Client: This site mixes greasy side chains with charged and polar ones, so a binder has to bury the former without leaving the latter short of partners. How does a nanobody manage that on the fluoroacetyl-CoA-specific thioesterase-like domain-containing protein from Fusobacteriales?

The target sequence: MLEVGMKLEVEKLVTDNDTASKAASGAVEVLATPFMIAWMEEASLHLAQKGLENGLTTVGTEVNIKHLKGTLVGKTVKIVSVLREIDRKKLVFDVEALEDGVVVGTGTHTRFIIDPVKFYEKLKNAK

The starting nanobody: QVQLQESGGGLVQAGGSLKLSCTASGLTIYTYVMGWFRQIARKKREFVASISWIGGSTNYLDSVKGRFIISRDDAKNTLYLQMNSLKPEDTAVYYCAATPPFPGTSGNYSYLYWGQGTQVTVSS

The predicted pose of the binder on its target:
């Protein structure tokens, strides 16, 4: 069951595949913003999934995230997601990324609860 | 309350076959990305095979292509791995895993639920 205040923490090692050069956003070997955001979304998806009834999932609809500090390849980033708001099918998460206790990214992420079979069939049948 | 339970592991001679099963409770495998991973002694856990949600597209580790077949029975909520032409190098603990499909399960995304593993031993 979903409850406001539910929390998930995960650790991610920054690899050569997570850099700005691999994301085509730059040539610096640091964690690229889109991959940091993807990790925050993954954490929020997993957090929601643990509290959802069988047969439901969530889809992301909004990210509002600041990337405050670069992180080098070989460093570990902790991703934290906290369920801040539940409004019917709308879920809002507070998300952070931390390197050695220092916040390197922060913001919010919004997801909506869906029935994945109905969602898929609606998309498949749209013309 | 999600559980993934593997079965079907054991000892087999090189060139033989085994079929692994993974029964899921607390989730519906039809709407998850399902995968098999293995851990060879003293090595990192590696991807073996996956089958995507609903549409069922499959993906395989290159070294098992043509030998291993992932499949699922949605009515039984059970994932399978048919392992043919087994080699001693396939000896490992095999894990069933599941993750919801959005925003996509490639790249740096990881699997959410894991089974306890089943030992497969291939003797020469």
């Amino acid at each position: 069951m979903l409850e406001v205040g539910m929390k998930l923490e995960v650790e991610k090692l920054v690899t050569d595949n997570d850099t700005a050069s691999k994301a085509a956003s730059g040539a610096v070997e640091v964690l690229a913003t889109p991959f940091m955001i993807a990790w925050m979304e993954e954490a929020s998806l997993h957090l929601a999934q643990k509290g959802l009834e069988n047969g439901l999932t969530t889809v992301g609809t909004e990210v509002n995230i600041k990337h405050l500090k670069g992180t080098l390849v070989g460093k570990t980033v902790k991703i934290v997601s906290v369920l801040r708001e539940i409004d019917r099918k709308k879920l809002v998460f507070d998300v952070e990324a931390l390197e050695d206790g220092v916040v390197v990214g922060t913001g919010t992420h919004t997801r909506f609860i869906i029935d994945p079979v109905k969602f898929y069939e609606k998309l498949k049948n749209a013309k | 309350q999600v559980q993934l339970q593997e079965s079907g592991g054991g000892l087999v001679q090189a060139g033989g076959s085994l079929k692994l099963s993974c029964t899921a409770s607390g989730l519906t495998i039809y709407t998850y990305v399902m995968g098999w991973f293995r851990q060879i002694a003293r090595k990192k856990r590696e991807f073996v095979a996956s089958i995507s949600w609903i549409g069922g597209s499959t993906n395989y580790l290159d070294s098992v292509k043509g030998r291993f077949i992932i499949s699922r029975d949605d009515a039984k909520n059970t994932l399978y791995l048919q392992m043919n032409s087994l080699k001693p190098e396939d000896t490992a603990v095999y894990y069933c895993a599941a993750t919801p499909p959005f925003p996509g399960t490639s790249g740096n995304y990881s699997y959410l639920y894991w089974g306890q593993g089943t030992q497969v031993t291939v003797s020469s």

Consultant: Its three binding loops, CDR1 to CDR3, share the job. Binder Y32, T99 and S110 hydrogen-bond to the target's helical Q49, H46 and E42, respectively, while binder W53 and F102 cover a hydrophobic patch that includes target V59, P116, F119 and Y120. Numbering is sequential along each chain, without an antibody scheme. All structures and binding effects here are computed estimates that only experiments could confirm.

Client: What do G26L and T28V do in CDR1?

Consultant: The variant scores below the starting sequence. Both positions originally graze target N54; now L26 rests against it and V28 against target V117. However, the pose shifts and binder T99 loses its hydrogen bond to H46, which may outweigh the added nonpolar contact.

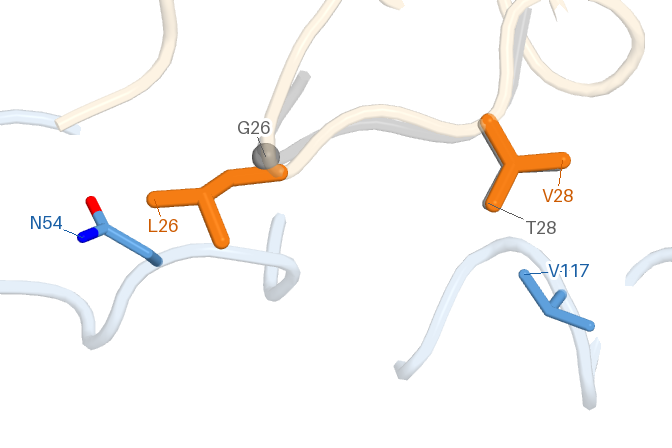
G26L and T28V near target N54 and V117, with old side chains gray, new ones orange and target residues blue. Each close-up shows one of several predicted models, with close polar atoms joined by dashes; the text follows the consensus of the predictions, so the two can differ.

Client: What about W53V in CDR2, with Y109N and Y113L in CDR3?

Consultant: These are predicted to be very damaging, and no reliable pose emerges. In the parent sequence, W53 lies against target P116 and Y120, whereas Y113 only brushes Q49 and K50, and Y109 has no consistent partner. Valine offers far less surface than tryptophan, making it a plausible culprit among the three.

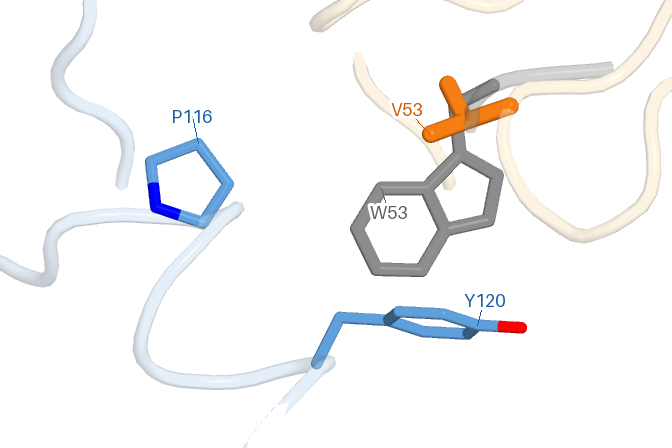
W53V superimposed on the parent pose, with target P116 and Y120.

Client: And P100Y, N108P and S110A, all in CDR3?

Consultant: The variant is far inferior by the score, and its placement is uncertain. Tyrosine replaces a compact proline seated against target L45 and Q49, and alanine lacks the hydroxyl that S110 can offer E42. Position 108 has only marginal contacts, but proline there could constrain the loop.

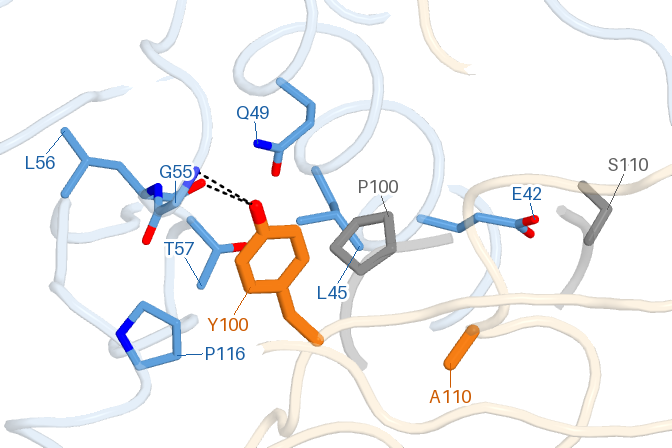
P100Y and S110A among target E42, L45, Q49, T57 and neighbors.

Client: Suppose the substitutions are P100M and S110R?

Consultant: Expect a much weaker binder, with no dependable pose. Arginine might seem a natural partner for target E42, but it is far longer than the serine bonded there. Methionine also gives up the rigid ring that meets L45 and Q49. Either could be responsible.

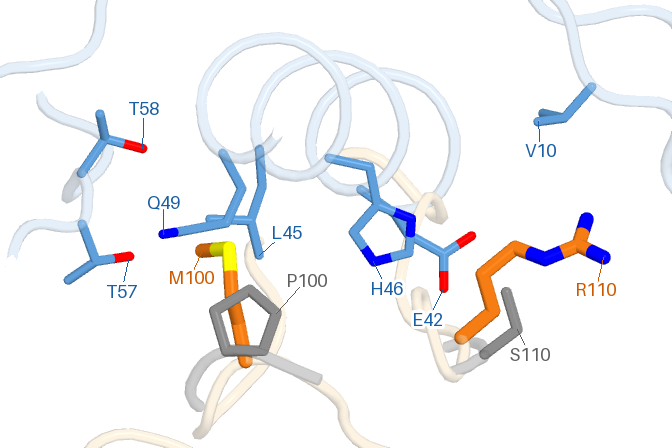
P100M and S110R superimposed on the parent pose, near target E42, L45, H46 and Q49.

Client: How does P100L fare with Y109H?

Consultant: It scores far below the parent sequence and cannot be placed with confidence. Since binder Y109 has no regular contact to lose, suspicion falls on P100. Leucine is hydrophobic enough for target L45, but cannot restrain the backbone as proline does.

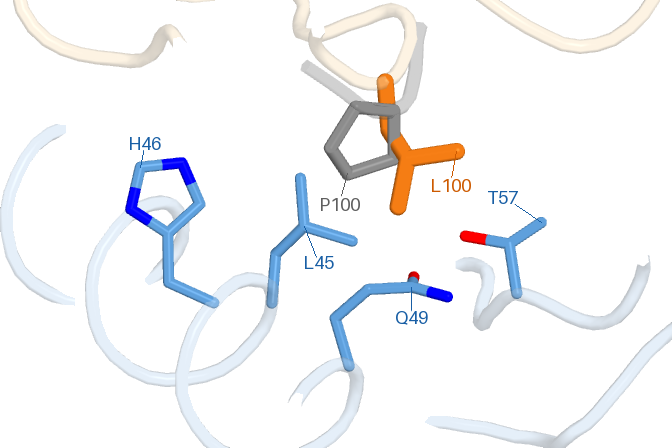
P100L beside target L45, H46, Q49 and T57.

Client: What happens with T99N and Y109R in CDR3?

Consultant: They are predicted to improve binding, so this variant becomes the parent sequence. N99 preserves the hydrogen bond to target H46, and R109 reaches E42, where tyrosine made no lasting contact. Binder N108 also gains a hydrogen bond to the backbone of target L13. A positive charge beside glutamate may help, though neither substitution is tested alone.

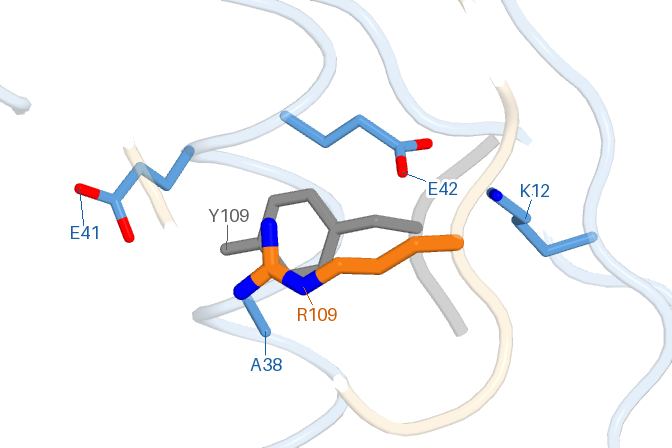
Y109R with target K12, A38, E41 and E42.

Client: And L27F with Y32F, in CDR1?

Consultant: That pair is predicted to impair binding severely, leaving the pose unresolved. Binder L27 only skims target N54, but Y32 hydrogen-bonds to Q49. Phenylalanine keeps the ring and drops the hydroxyl, suggesting that this bond matters, although extra bulk at 27 could contribute.

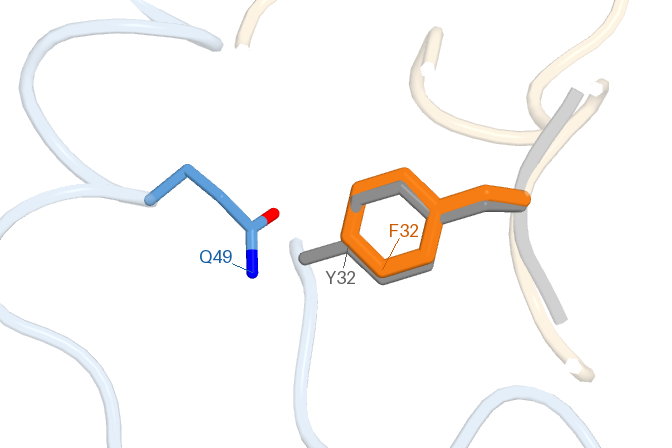
Y32F superimposed on the parent pose, beside target Q49.

Client: How about I54T in CDR2 and G107R in CDR3?

Consultant: By the score, the variant is inferior. Threonine still meets target Y120, and position 107 has no stable contact before or after. The losses are next door: binder N108 gives up hydrogen bonds to target K12 and L13, along with packing against W39. Replacing a flexible glycine may reshape that stretch.

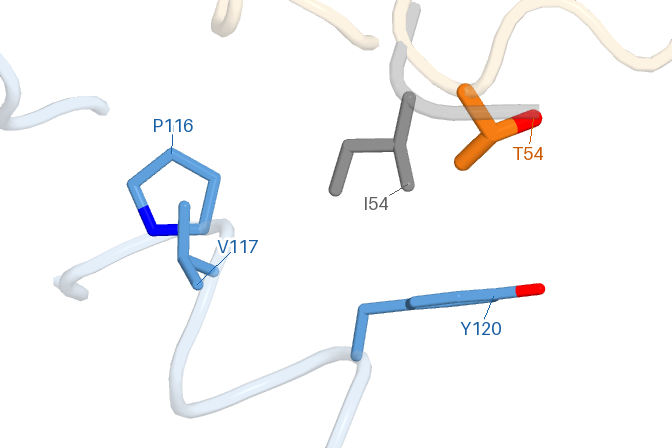
I54T near target P116, V117 and Y120.

Client: What if I54T comes with Y30R in CDR1 and G55D in CDR2?

Consultant: This combination scores above the parent sequence and replaces it. Locally little changes: position 30 still grazes target V117, T54 stays against Y120, and D55 finds no regular partner. Elsewhere, binder T28 gains hydrogen bonds to target N54, and W53 gains contact with V117. The benefit seems indirect and cannot be assigned to one substitution.

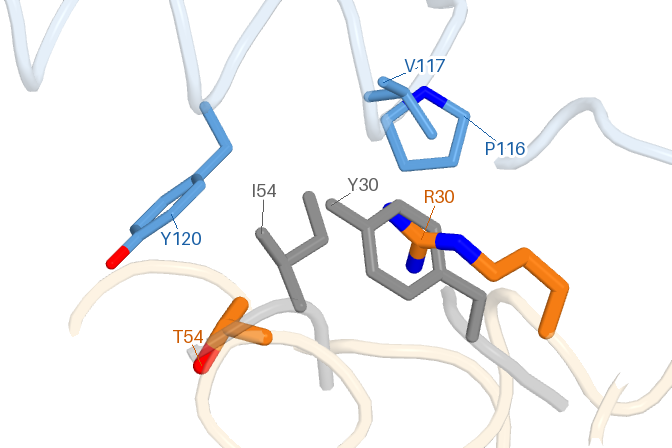
I54T and Y30R with target P116, V117 and Y120.

Client: What about P101G with G107R, both in CDR3?

Consultant: They are predicted to be advantageous, and both carry forward. Binder P101 lies against target T57 and P116, while glycine retains only a light touch on T57. Binder F102 gains Y120 as W53 loses it, and L112 loses target K50. Glycine's flexibility may let F102 settle further into the hydrophobic patch. R107 still lacks a consistent contact, and having appeared in a lower-scoring variant too, it has no clear role.

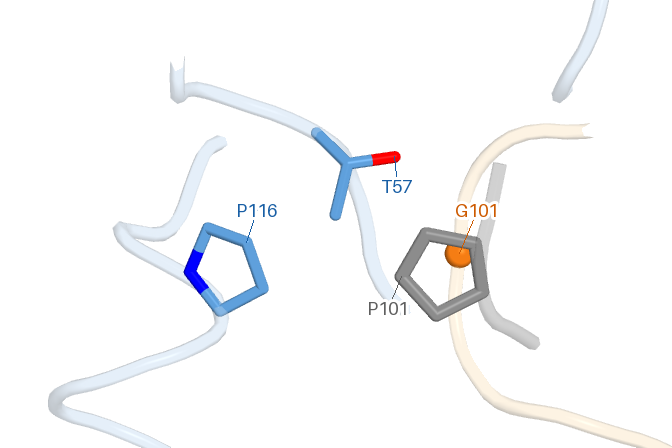
P101G beside target T57 and P116.

Client: And G26T in CDR1, with P100I and L112M in CDR3?

Consultant: The variant is expected to be a much weaker binder. T26 adds a backbone hydrogen bond to target N54, and M112 keeps leucine's contacts with H46 and Q49. But I100 holds only L45 and Q49, losing H46. Binder N99 also loses its bond to H46, and F102 leaves I114 and Y120. A disturbed CDR3 probably costs more than the peripheral bond returns.

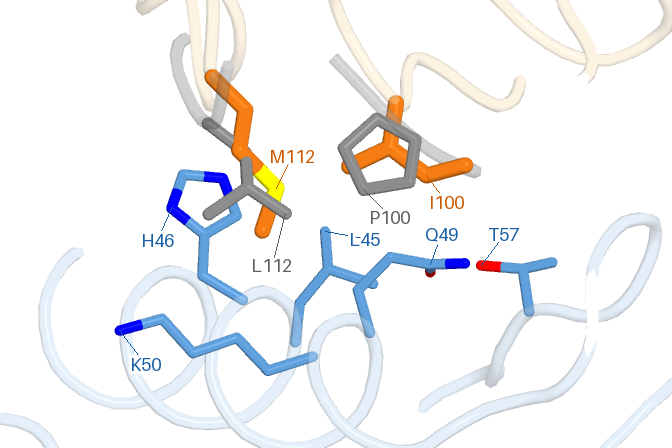
P100I and L112M among target L45, H46, Q49, K50 and T57.

Client: What do P100N and Y111T do in CDR3?

Consultant: They are predicted to be highly damaging, with no trustworthy pose. Binder Y111 has only a glancing contact with target H46, whereas P100 nestles against L45, H46 and Q49. A polar amide is likely a poor replacement for that nonpolar ring, though Y111 might also support the loop.

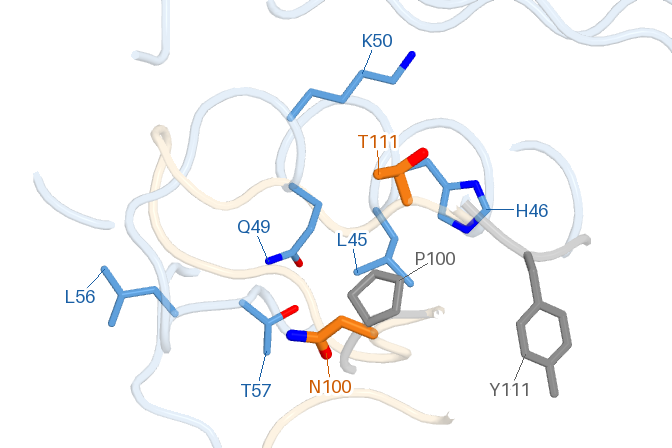
P100N and Y111T superimposed on the parent pose, near target L45, H46, Q49 and K50.

Client: And G26L paired with P100W?

Consultant: This scores far below the parent sequence, and the binder's position is unclear. Leucine adds bulk at the rim near target N54, while tryptophan puts the largest side chain where a small ring fits against the helix. Size alone cannot explain the pattern at 100, since variants with smaller replacements also suffer; backbone shape may be the common factor.

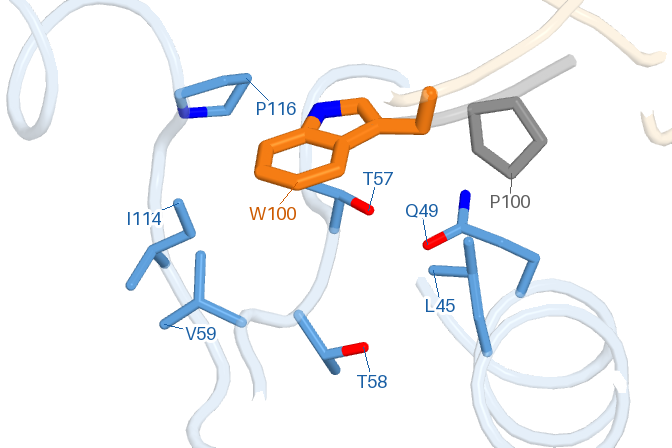
P100W among target L45, Q49, T57, V59, I114 and neighbors.

Client: How do N99F, R109N and L112P fare in CDR3?

Consultant: The score rates them far inferior. F99 meets target L45 but cannot hydrogen-bond to H46, N109 only brushes K12 and E42, and P112 keeps H46 while losing Q49. Binder Y32 loses its bond to Q49, and P100 leaves L45 and H46. New contacts, including a P100 backbone bond to target T57 and W53 against Y120, apparently cannot compensate for the loosened grip on the helix.

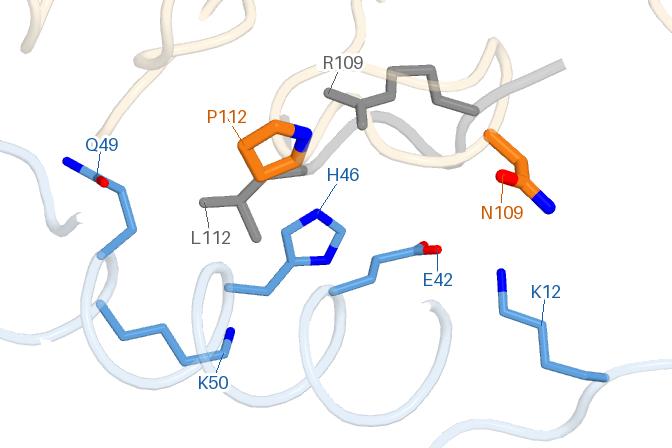
L112P and R109N with target K12, E42, H46, Q49 and K50.

Client: What about L27V in CDR1, with G101R and L112N in CDR3?

Consultant: Binding is predicted to be heavily impaired, and no convincing pose is found. Binder L27 and G101 make only faint contacts, with target N54 and T57 respectively, but arginine could crowd the loop at 101. Asparagine also replaces the nonpolar surface that L112 lays against H46 and Q49. Their effects cannot be separated.

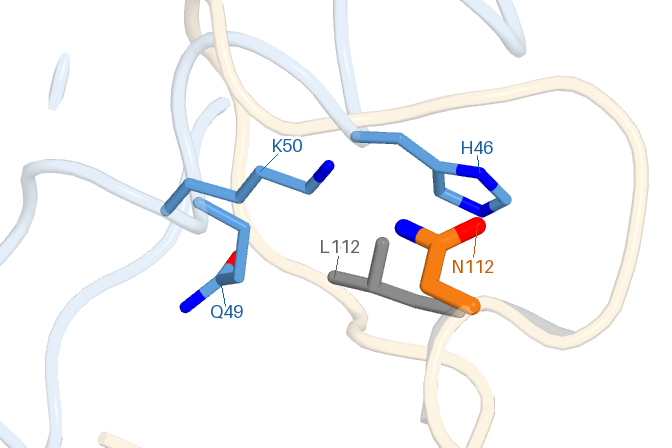
L112N superimposed on the parent pose, near target H46, Q49 and K50.

Client: And F102T with L112N in CDR3?

Consultant: A far weaker binder is expected, without a well-defined pose. Binder F102 spans target V59, I114, P116, F119 and Y120, which a small polar threonine could hardly cover. Losing leucine against H46 and Q49 may compound the damage.

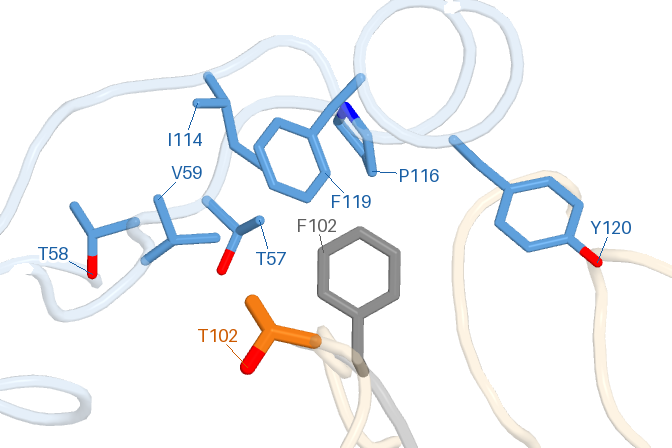
F102T among target V59, I114, P116, F119, Y120 and neighbors.

Client: Which design is best overall?

Consultant: The one combining Y30R, I54T, G55D, T99N, P101G, G107R and Y109R. It scores far above the start, with a confidently predicted interface.

Its sequence: QVQLQESGGGLVQAGGSLKLSCTASGLTIRTYVMGWFRQIARKKREFVASISWTDGSTNYLDSVKGRFIISRDDAKNTLYLQMNSLKPEDTAVYYCAANPGFPGTSRNRSYLYWGQGTQVTVSS

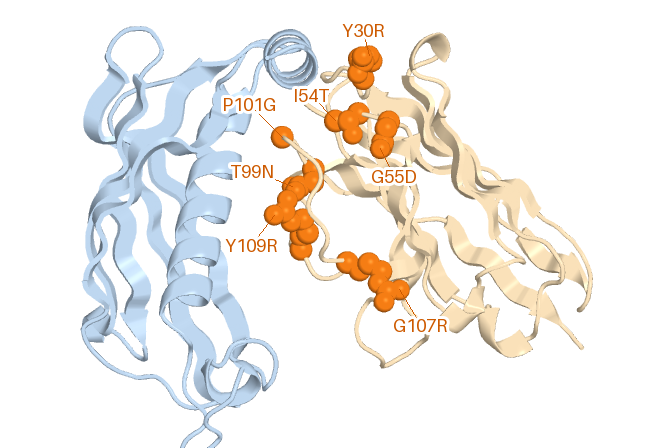
The final complex, with the target pale blue, the binder pale orange and side chains that differ from the start as orange spheres.

Client: So what does this target want from a binder?

Consultant: The predictions favor aromatic cover for its hydrophobic patch: binder F102 across target V59, I114, P116, F119 and Y120, and W53 against P116 and V117, with T31 and T54 alongside. On the helix bearing target E42 to Q49, they favor compact proline at binder 100 and leucine at 112, supported by hydrogen bonds from Y32 to Q49 and N99 to H46. Small, polar S110 bonds to target K12 and, through a backbone hydrogen bond, to E42.

Glycine at binder 101 and arginine at 109 belong to favored combinations, though their individual contributions remain uncertain. The predictions argue against replacing P100, shrinking W53 or F102, making 112 polar, or trading the hydrogen bonds to H46 and Q49 for extra hydrophobic contact.